# A nanobody on the helical face of a STAS/SEC14 domain protein

The surface covered by this nanobody was a helical face of a STAS/SEC14 domain-containing protein from Bacteroidota, where exposed hydrophobic side chains lay among charged and polar ones.

Target sequence: MKTVFEEDYLICHFDEESKVLHHIWKDKAKGDNFRKGLLKVYDTYIALKKDHPGLHWLADTRKLSVLPLADQQWLDDTWNELLFVQAGVKTHAVIIGDDAFAKYAMEKFKNTMNKRYASQQIKLETFVDEREAYDWFKKLNREG

Starting nanobody: EVQLVESGGGLVQAGGSLRLSCVASGITDSDNVMAWYRQPPGNERDWVATIVGSRTYYADSVKGRFTVSRDNAKNTLYLQMNSLEPEDTATYYCWDALRSIWGQGTLVTVSS

This is the structural model for those sequences.
Amino acid sequence: MKTVFEEDYLICHFDEESKVLHHIWKDKAKGDNFRKGLLKVYDTYIALKKDHPGLHWLADTRKLSVLPLADQQWLDDTWNELLFVQAGVKTHAVIIGDDAFAKYAMEKFKNTMNKRYASQQIKLETFVDEREAYDWFKKLNREG
Amino acid sequence: EVQLVESGGGLVQAGGSLRLSCVASGITDSDNVMAWYRQPPGNERDWVATIVGSRTYYADSVKGRFTVSRDNAKNTLYLQMNSLEPEDTATYYCWDALRSIWGQGTLVTVSS
């Protein structure tokens, strides 16, 4: 696992063995830093995907605070197009906090993405444990 | 407030070239993601090209024919379109990902 960049609000690792781009939100992520951080992970993903077909996307949101409505709308209107259509992410995992609000929000996200991007054949899963996420990617690597 | 204004569209024969410009009124962040989209008549917007820093990415349908570039000093995004085909006929839109804003569009018509 190699750190590919680090900011005060976000760290991003590349695990070449597991084929995972793994970003971890810190508690200072808000405002322009949230969107800029995601756009930097997007750029990193596309650059790595050229040499690593089947690259997986892993987001650790456990320290990410509740986003303002404008940022939630930006995720729906802008980010998901960049992620699933332009970058072509096929396998996406999110590590969430172990609380009812985080679980409900992420189930809604999964249902919306499954409907909206059905033609892209994406696999989107949530976990409360980093190890479970990597076990899932290990399984996908054996199957693909 | 950032606004995007496209220009350079027009009528061109198949095989021809056009250069589109998108002027941003405001500060353009060099690590921002900007893109060109197009909307053919009666169809939905399709992604054309994206620029992030010095990196560029293209839809398969335009790869090798179109080039996206940026002049940060002028806050201007460009799309150089070569070997134009009638299927390239569309309204072309500039897009700023960080701010989630679109320009008003510029029409490109490619005649056979």
């Amino acid at each position: 696992m190699k750190t590919v960049f680090e900011e005060d609000y976000l760290i991003c690792h590349f695990d070449e063995e597991s084929k995972v781009l793994h970003h971890i939100w810190k508690d200072k992520a808000k405002g322009d830093n949230f969107r800029k951080g995601l756009l930097k992970v997007y750029d990193t993903y596309i650059a790595l995907k050229k040499d690593h077909p089947g690259l997986h996307w892993l987001a650790d949101t456990r320290k990410l605070s509740v986003l303002p409505l404008a940022d939630q709308q930006w995720l729906d209107d802008t980010w998901n197009e960049l992620l699933f259509v332009q970058a072509g992410v096929k396998t996406h995992a999110v590590i969430i906090g172990d609380d009812a609000f985080a679980k409900y929000a992420m189930e809604k996200f999964k249902n919306t993405m499954n409907k909206r991007y059905a033609s892209q054949q994406i696999k989107l899963e949530t976990f409360v444990d980093e190890r479970e996420a990597y076990d899932w990617f290990k399984k996908l690597n054996r199957e693909g | 407030e950032v606004q995007l204004v496209e220009s350079g569209g027009g009528l061109v024969q198949a095989g021809g070239s056009l250069r589109l410009s998108c002027v941003a009124s405001g500060i353009t962040d060099s690590d921002n993601v900007m893109a060109w989209y197009r909307q053919p008549p009666g169809n939905e917007r399709d992604w054309v090209a994206t620029i992030v820093g010095s990196r560029t990415y293209y839809a398969d349908s335009v790869k090798g024919r179109f080039t996206v570039s940026r002049d940060n000093a002028k806050n201007t995004l460009y799309l150089q379109m070569n070997s134009l085909e009638p299927e390239d006929t569309a309204t072309y839109y500039c897009w700023d990902a960080l701010r989630s804003i679109w320009g008003q569009g510029t029409l490109v018509t490619v005649s056979s």

Residues were numbered sequentially along each chain, without an antibody numbering scheme. Every structure and every effect on binding came from a computational prediction, and none was measured. Each round made substitutions in the incumbent, the best nanobody so far, and was judged against it.

## The CDR3 and CDR2 contacts

In round 1, binding to the target, given Ser100Arg, was predicted to drop sharply. Ser100 in CDR3 had hydrogen-bonded to target Thr78, perhaps in a space too tight for arginine. The variant could not be placed reliably, and the starting design remained the incumbent.

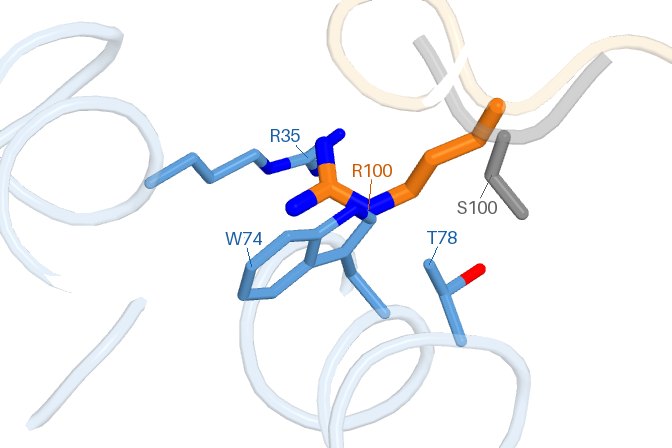
Ser100Arg is overlaid on the earlier pose near Arg35, Trp74 and Thr78, with the old side chain gray, the new one orange and target residues blue. These views use one predicted model apiece and draw its polar contacts as dashes; the text counts only contacts that most of the models share.

In round 2, Val52Asn with Tyr57Gly was predicted to be roughly neutral for affinity, and was not kept. Asn52 in CDR2 traded valine's packing on target Tyr42 and Asp43 for a hydrogen bond to Asp43, while Gly57 gave up tyrosine's contact with target Ile46. Gain and loss may have cancelled.

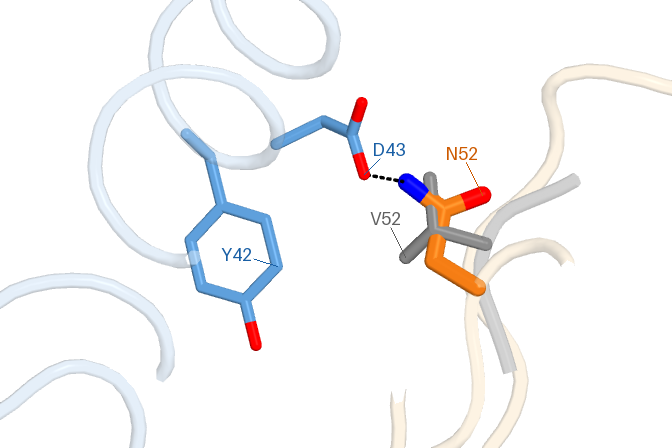
Val52Asn is shown beside target Tyr42 and Asp43.

In round 3, under Arg55Tyr and Leu98Glu, the interface was expected to become far weaker. Arg55 had formed a salt bridge with target Asp43 and touched Ala47, while Leu98 had lain against target Arg35, Lys36 and Leu39. The rejected pair removed both a positive charge and a hydrophobic contact, and its position on the target was uncertain.

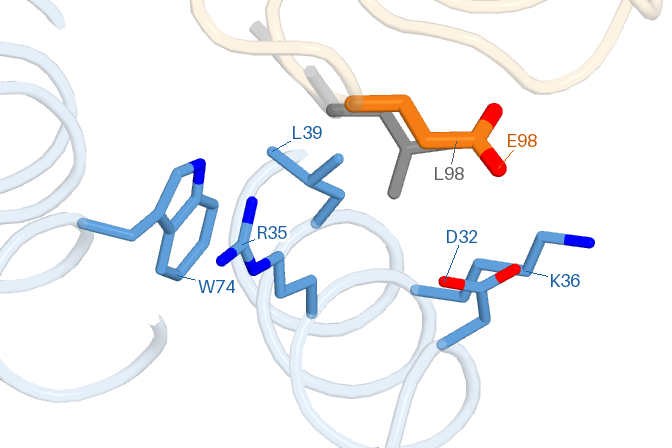
Leu98Glu is overlaid on the earlier pose near target Asp32, Arg35, Lys36, Leu39 and Trp74.

In round 4, predicted binding fell with Val33Ile and Val52Met. Val33 in CDR1 had rested on target Leu39 and Tyr42, with Val52 also against Tyr42. Enlarging both may have crowded this patch, although no dependable structure showed it. The incumbent stayed.

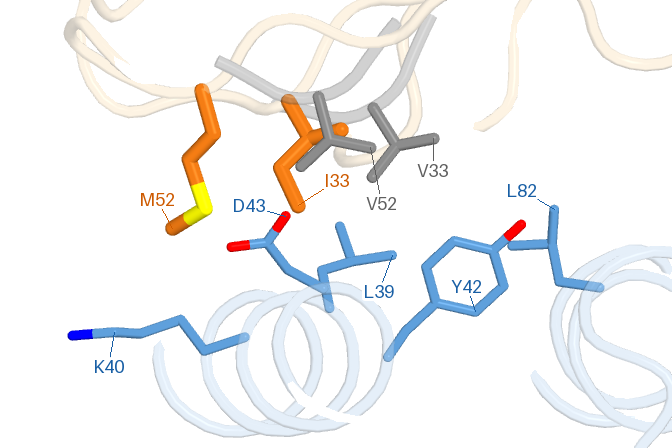
Val33Ile and Val52Met are shown with target Leu39, Lys40, Tyr42, Asp43 and Leu82.

In round 5, Tyr57Ile with Ser100Leu greatly reduced predicted affinity and was dropped. The substitutions removed the ring on target Ile46 and the hydroxyl bonded to target Thr78. No clear binding mode emerged, but leucine, like arginine, may have been too bulky at position 100.

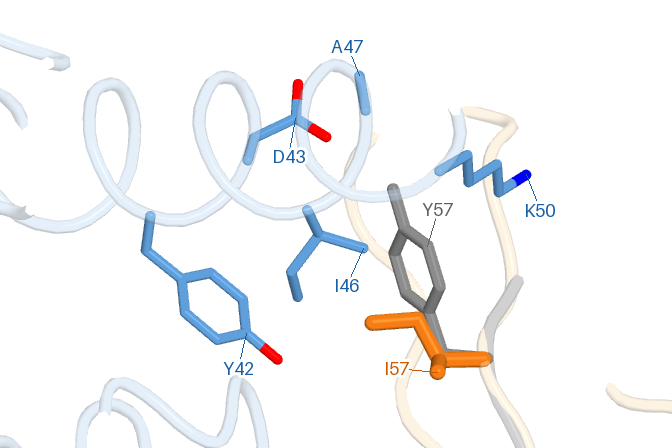
Tyr57Ile is overlaid on the earlier pose near target Tyr42, Asp43, Ile46, Ala47 and Lys50.

In round 6, under Arg55Glu and Leu98Asn, the modelled interface became much weaker. Glutamate put a like charge where arginine had paired with target Asp43, and asparagine offered little hydrophobic surface to target Leu39. Either could explain why this discarded variant docked so uncertainly.

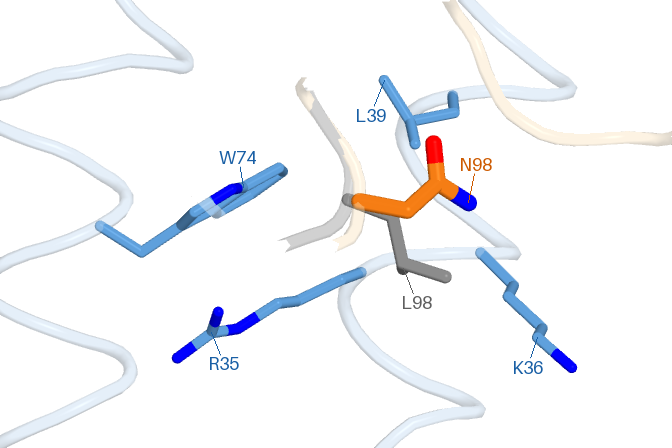
Leu98Asn is overlaid on the earlier pose near target Arg35, Lys36, Leu39 and Trp74.

In round 7, binding, given Tyr57Ser and Ser100Asp, was predicted to fall steeply. Serine offered less surface to target Ile46, and aspartate could not donate a hydrogen bond to target Thr78 as serine could. The new contacts were unresolved, and the incumbent held.

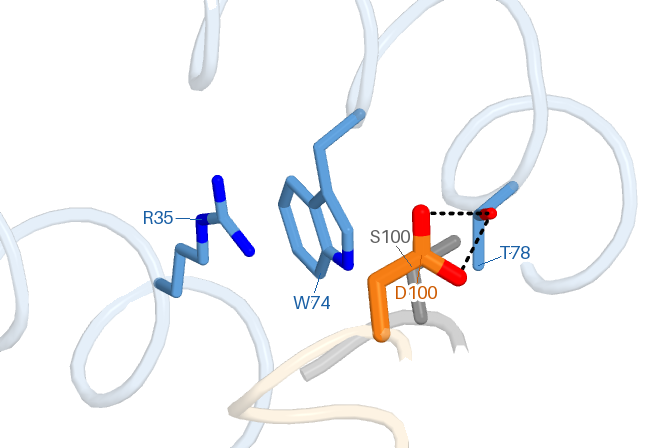
Ser100Asp is shown with target Arg35, Trp74 and Thr78.

In round 8, the Leu98Ile substitution alone cut predicted affinity sharply and was rejected. Leu98 had fitted against target Arg35, Lys36 and Leu39, with its backbone hydrogen-bonded to Arg35. Isoleucine is equally hydrophobic but branches nearer the backbone, so its lack of a credible placement suggested that shape mattered here.

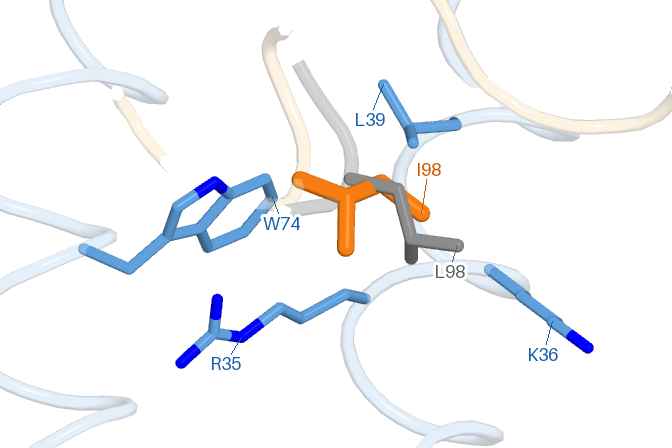
Leu98Ile is shown with target Arg35, Lys36, Leu39 and Trp74.

In round 9, under Thr50Asn and Ala97Ser, the interface was expected to weaken. Thr50 had hydrogen-bonded to target Gln86, and the Ala97 backbone to target Trp74. Both replacements could in principle make such bonds, so the contacts did not explain the loss. The complex was poorly defined, and neither was kept.

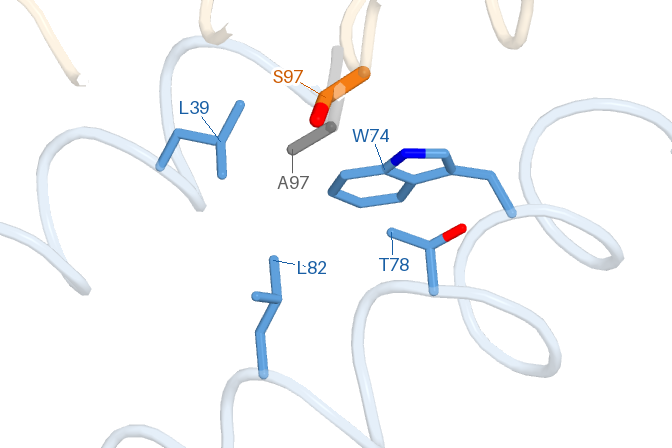
Ala97Ser is shown with target Leu39, Trp74, Thr78 and Leu82.

## Around target Tyr42 and Asp43

In round 10, binding, given Val52Thr, was predicted to rise greatly, and this variant became the incumbent. Valine had only packed against target Tyr42 and Asp43. Threonine lost the Tyr42 contact but stayed against Asp43 and hydrogen-bonded to it. Swapping a methyl for a hydroxyl probably satisfied the carboxylate while preserving a compact shape. In this design the binder's Tyr57 also hydrogen-bonded to Asp43.

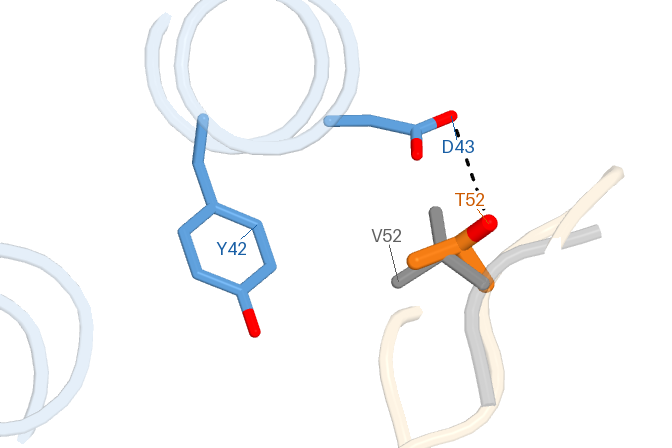
Val52Thr is shown beside target Tyr42 and Asp43.

In round 11, Asp29Phe, Thr52Asn and Ser100Gly together reduced predicted affinity heavily. They removed the side chains that bonded to target Lys36, Asp43 and Thr78, respectively, and left no trustworthy complex. Asparagine had reached Asp43 in round 2, so the other substitutions may have cost more. Thr52 was retained.

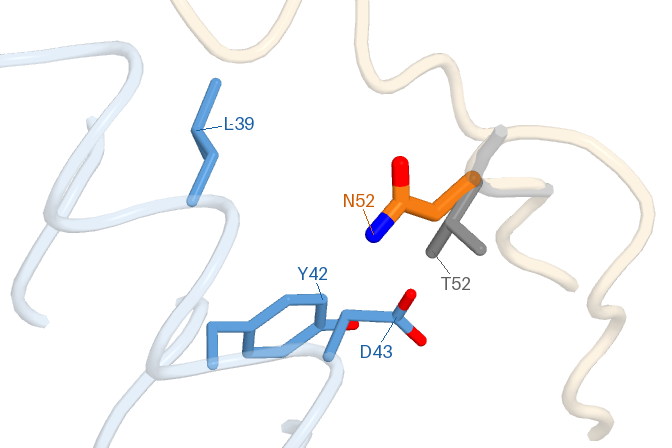
Thr52Asn is overlaid on the earlier pose near target Leu39, Tyr42 and Asp43.

In round 12, under Tyr57Leu, Ala97Ser and Leu98Gly, the computed interface became far weaker. Leu57 could not reproduce tyrosine's hydrogen bonds to target Asp43, Ser97 altered a residue bonded to target Trp74, and Gly98 had no side chain to cover target Leu39. The variant lacked a settled orientation and was set aside.

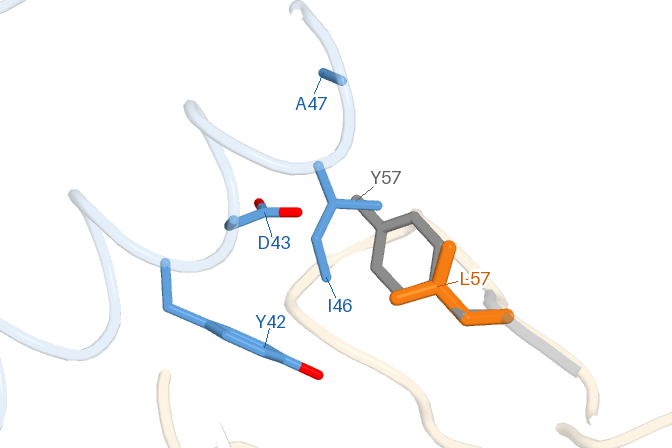
Tyr57Leu is overlaid on the earlier pose near target Tyr42, Asp43, Ile46 and Ala47.

In round 13, predicted binding dropped a long way with Val33Gln and Thr50Asn. Glutamine brought a polar amide to valine's site on target Leu39 and Tyr42, a plausible mismatch, while asparagine replaced the threonine bonded to target Gln86. No reliable structure separated their effects, and the incumbent stood.

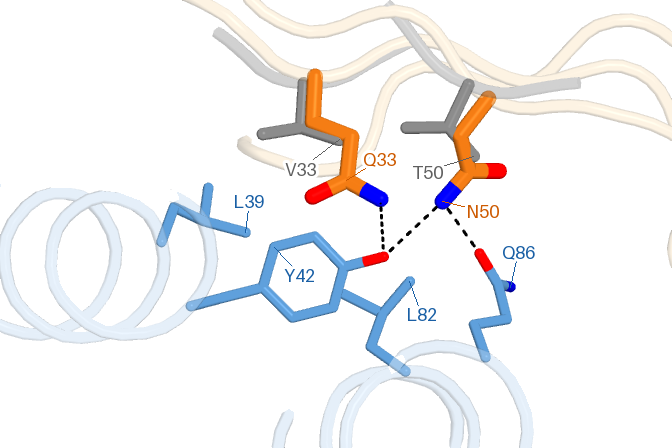
Val33Gln and Thr50Asn are shown with target Leu39, Tyr42, Leu82 and Gln86.

In round 14, Thr52Lys with Trp95Asn was predicted to reduce affinity severely. Lysine complemented target Asp43 in charge but may have been too long for threonine's place. Asparagine removed the broad CDR3 ring that had covered target Thr78 and Leu82. The variant could not be positioned with confidence and was abandoned.

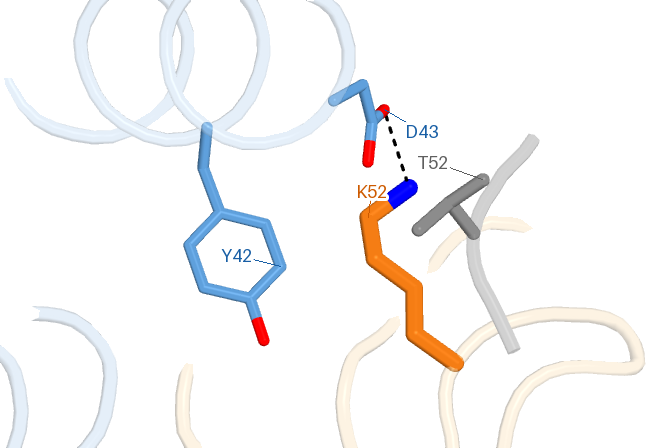
Thr52Lys is shown beside target Tyr42 and Asp43.

## CDR2 between target Asp43 and Gln86

In round 15, under Thr50Glu and Tyr57Gln, the interface was expected to be about as strong as before. Glu50 exchanged threonine's bond to target Gln86 for packing and a hydrogen bond with target Tyr42. Gln57 still touched target Ile46 but lacked tyrosine's bonds to Asp43. Gains and losses elsewhere also appeared to balance, and the incumbent was unchanged.

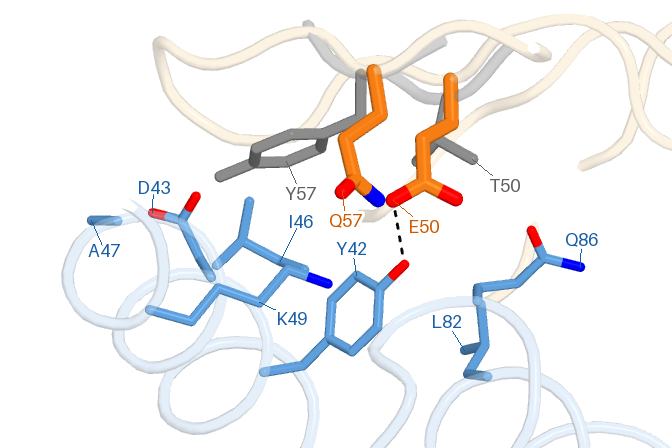
Tyr57Gln and Thr50Glu are shown with target Tyr42, Asp43, Ile46, Ala47, Lys49, Leu82 and Gln86.

In round 16, binding, given Gly53Arg and Tyr57Gln, was predicted to rise, and both were carried forward. Gly53 had made no lasting contact, whereas Arg53 took over the salt bridge to target Asp43 from Arg55. Gln57 gave up tyrosine's bonds to Asp43, kept its contact with Ile46, and hydrogen-bonded to target Tyr42 and the Gln86 backbone. The binder's Ser54 backbone also engaged Asp43, so the gain may have reflected a wider rearrangement of CDR2.

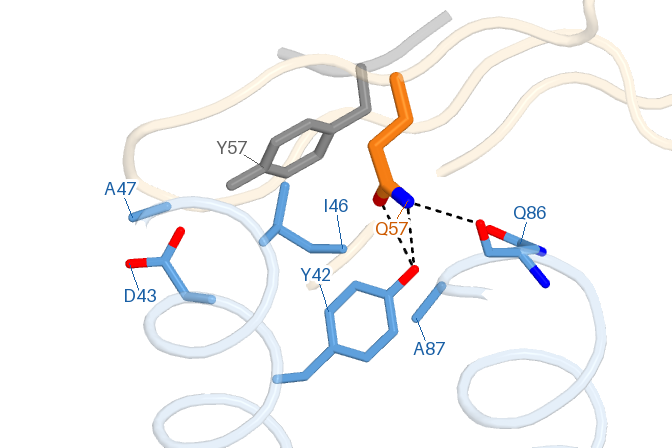
Tyr57Gln is shown with target Tyr42, Asp43, Ile46, Ala47, Gln86 and Ala87.

In round 17, Ser30Asp, Thr50Glu and Arg55Ala together enhanced predicted affinity and were adopted. Position 30 made no stable target contact before or after. Glu50 again left target Gln86 to pack against and hydrogen-bond to Tyr42, while Ala55 kept arginine's contact with target Ile46 but lost Ala47. The binder's Gln57 gained a bond to target Lys49, although Arg53 lost its salt bridge and framework Tyr37 lost two hydrogen bonds. No single substitution could be credited.

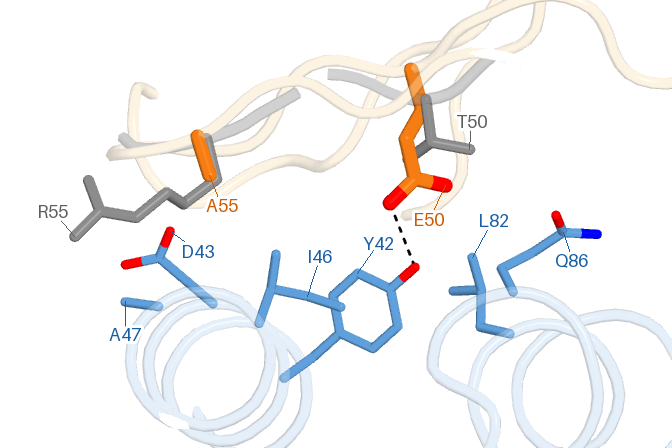
Arg55Ala and Thr50Glu are shown with target Tyr42, Asp43, Ile46, Ala47, Leu82 and Gln86.

## The whole interface

The best design carried Ser30Asp, Thr50Glu, Val52Thr, Gly53Arg, Arg55Ala and Tyr57Gln. Its interface was modelled with confidence, and it was predicted to bind far better than the starting nanobody.

Final nanobody: EVQLVESGGGLVQAGGSLRLSCVASGITDDDNVMAWYRQPPGNERDWVAEITRSATQYADSVKGRFTVSRDNAKNTLYLQMNSLEPEDTATYYCWDALRSIWGQGTLVTVSS

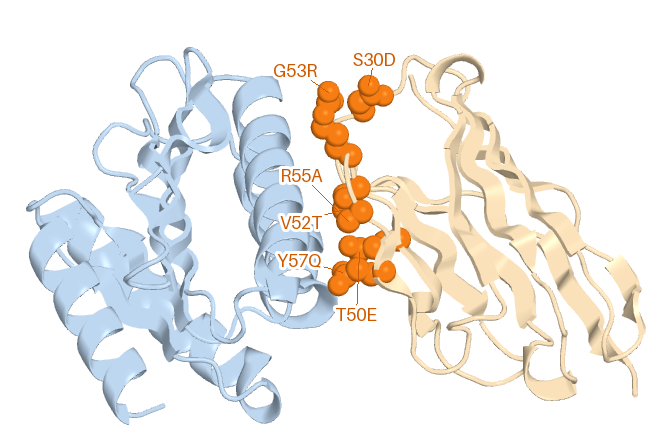
The final complex is shown with the target pale blue, the binder pale orange and the substituted side chains as orange spheres.

The predictions favored keeping CDR3 intact: leucine at 98 against target Arg35, Lys36 and Leu39, a small hydroxyl at 100 for Thr78, and, on weaker evidence, Ala97 by Trp74 and Trp95 over Thr78 and Leu82. In CDR1, they were consistent with keeping compact Val33 on target Leu39 and Tyr42, and acidic Asp29 opposite Lys36.

In CDR2, they most clearly favored threonine at 52, a small hydrogen-bond donor for target Asp43. In combination, they also favored Glu50 against Tyr42, and Ala55 and Gln57 over Ile46, with the glutamine reaching Lys49 and the Gln86 backbone. The best design needed no salt bridge to Asp43. The predictions argued for avoiding even a conservative change at 98, arginine at 100 and, less certainly, longer side chains at 33 or long ones at 52.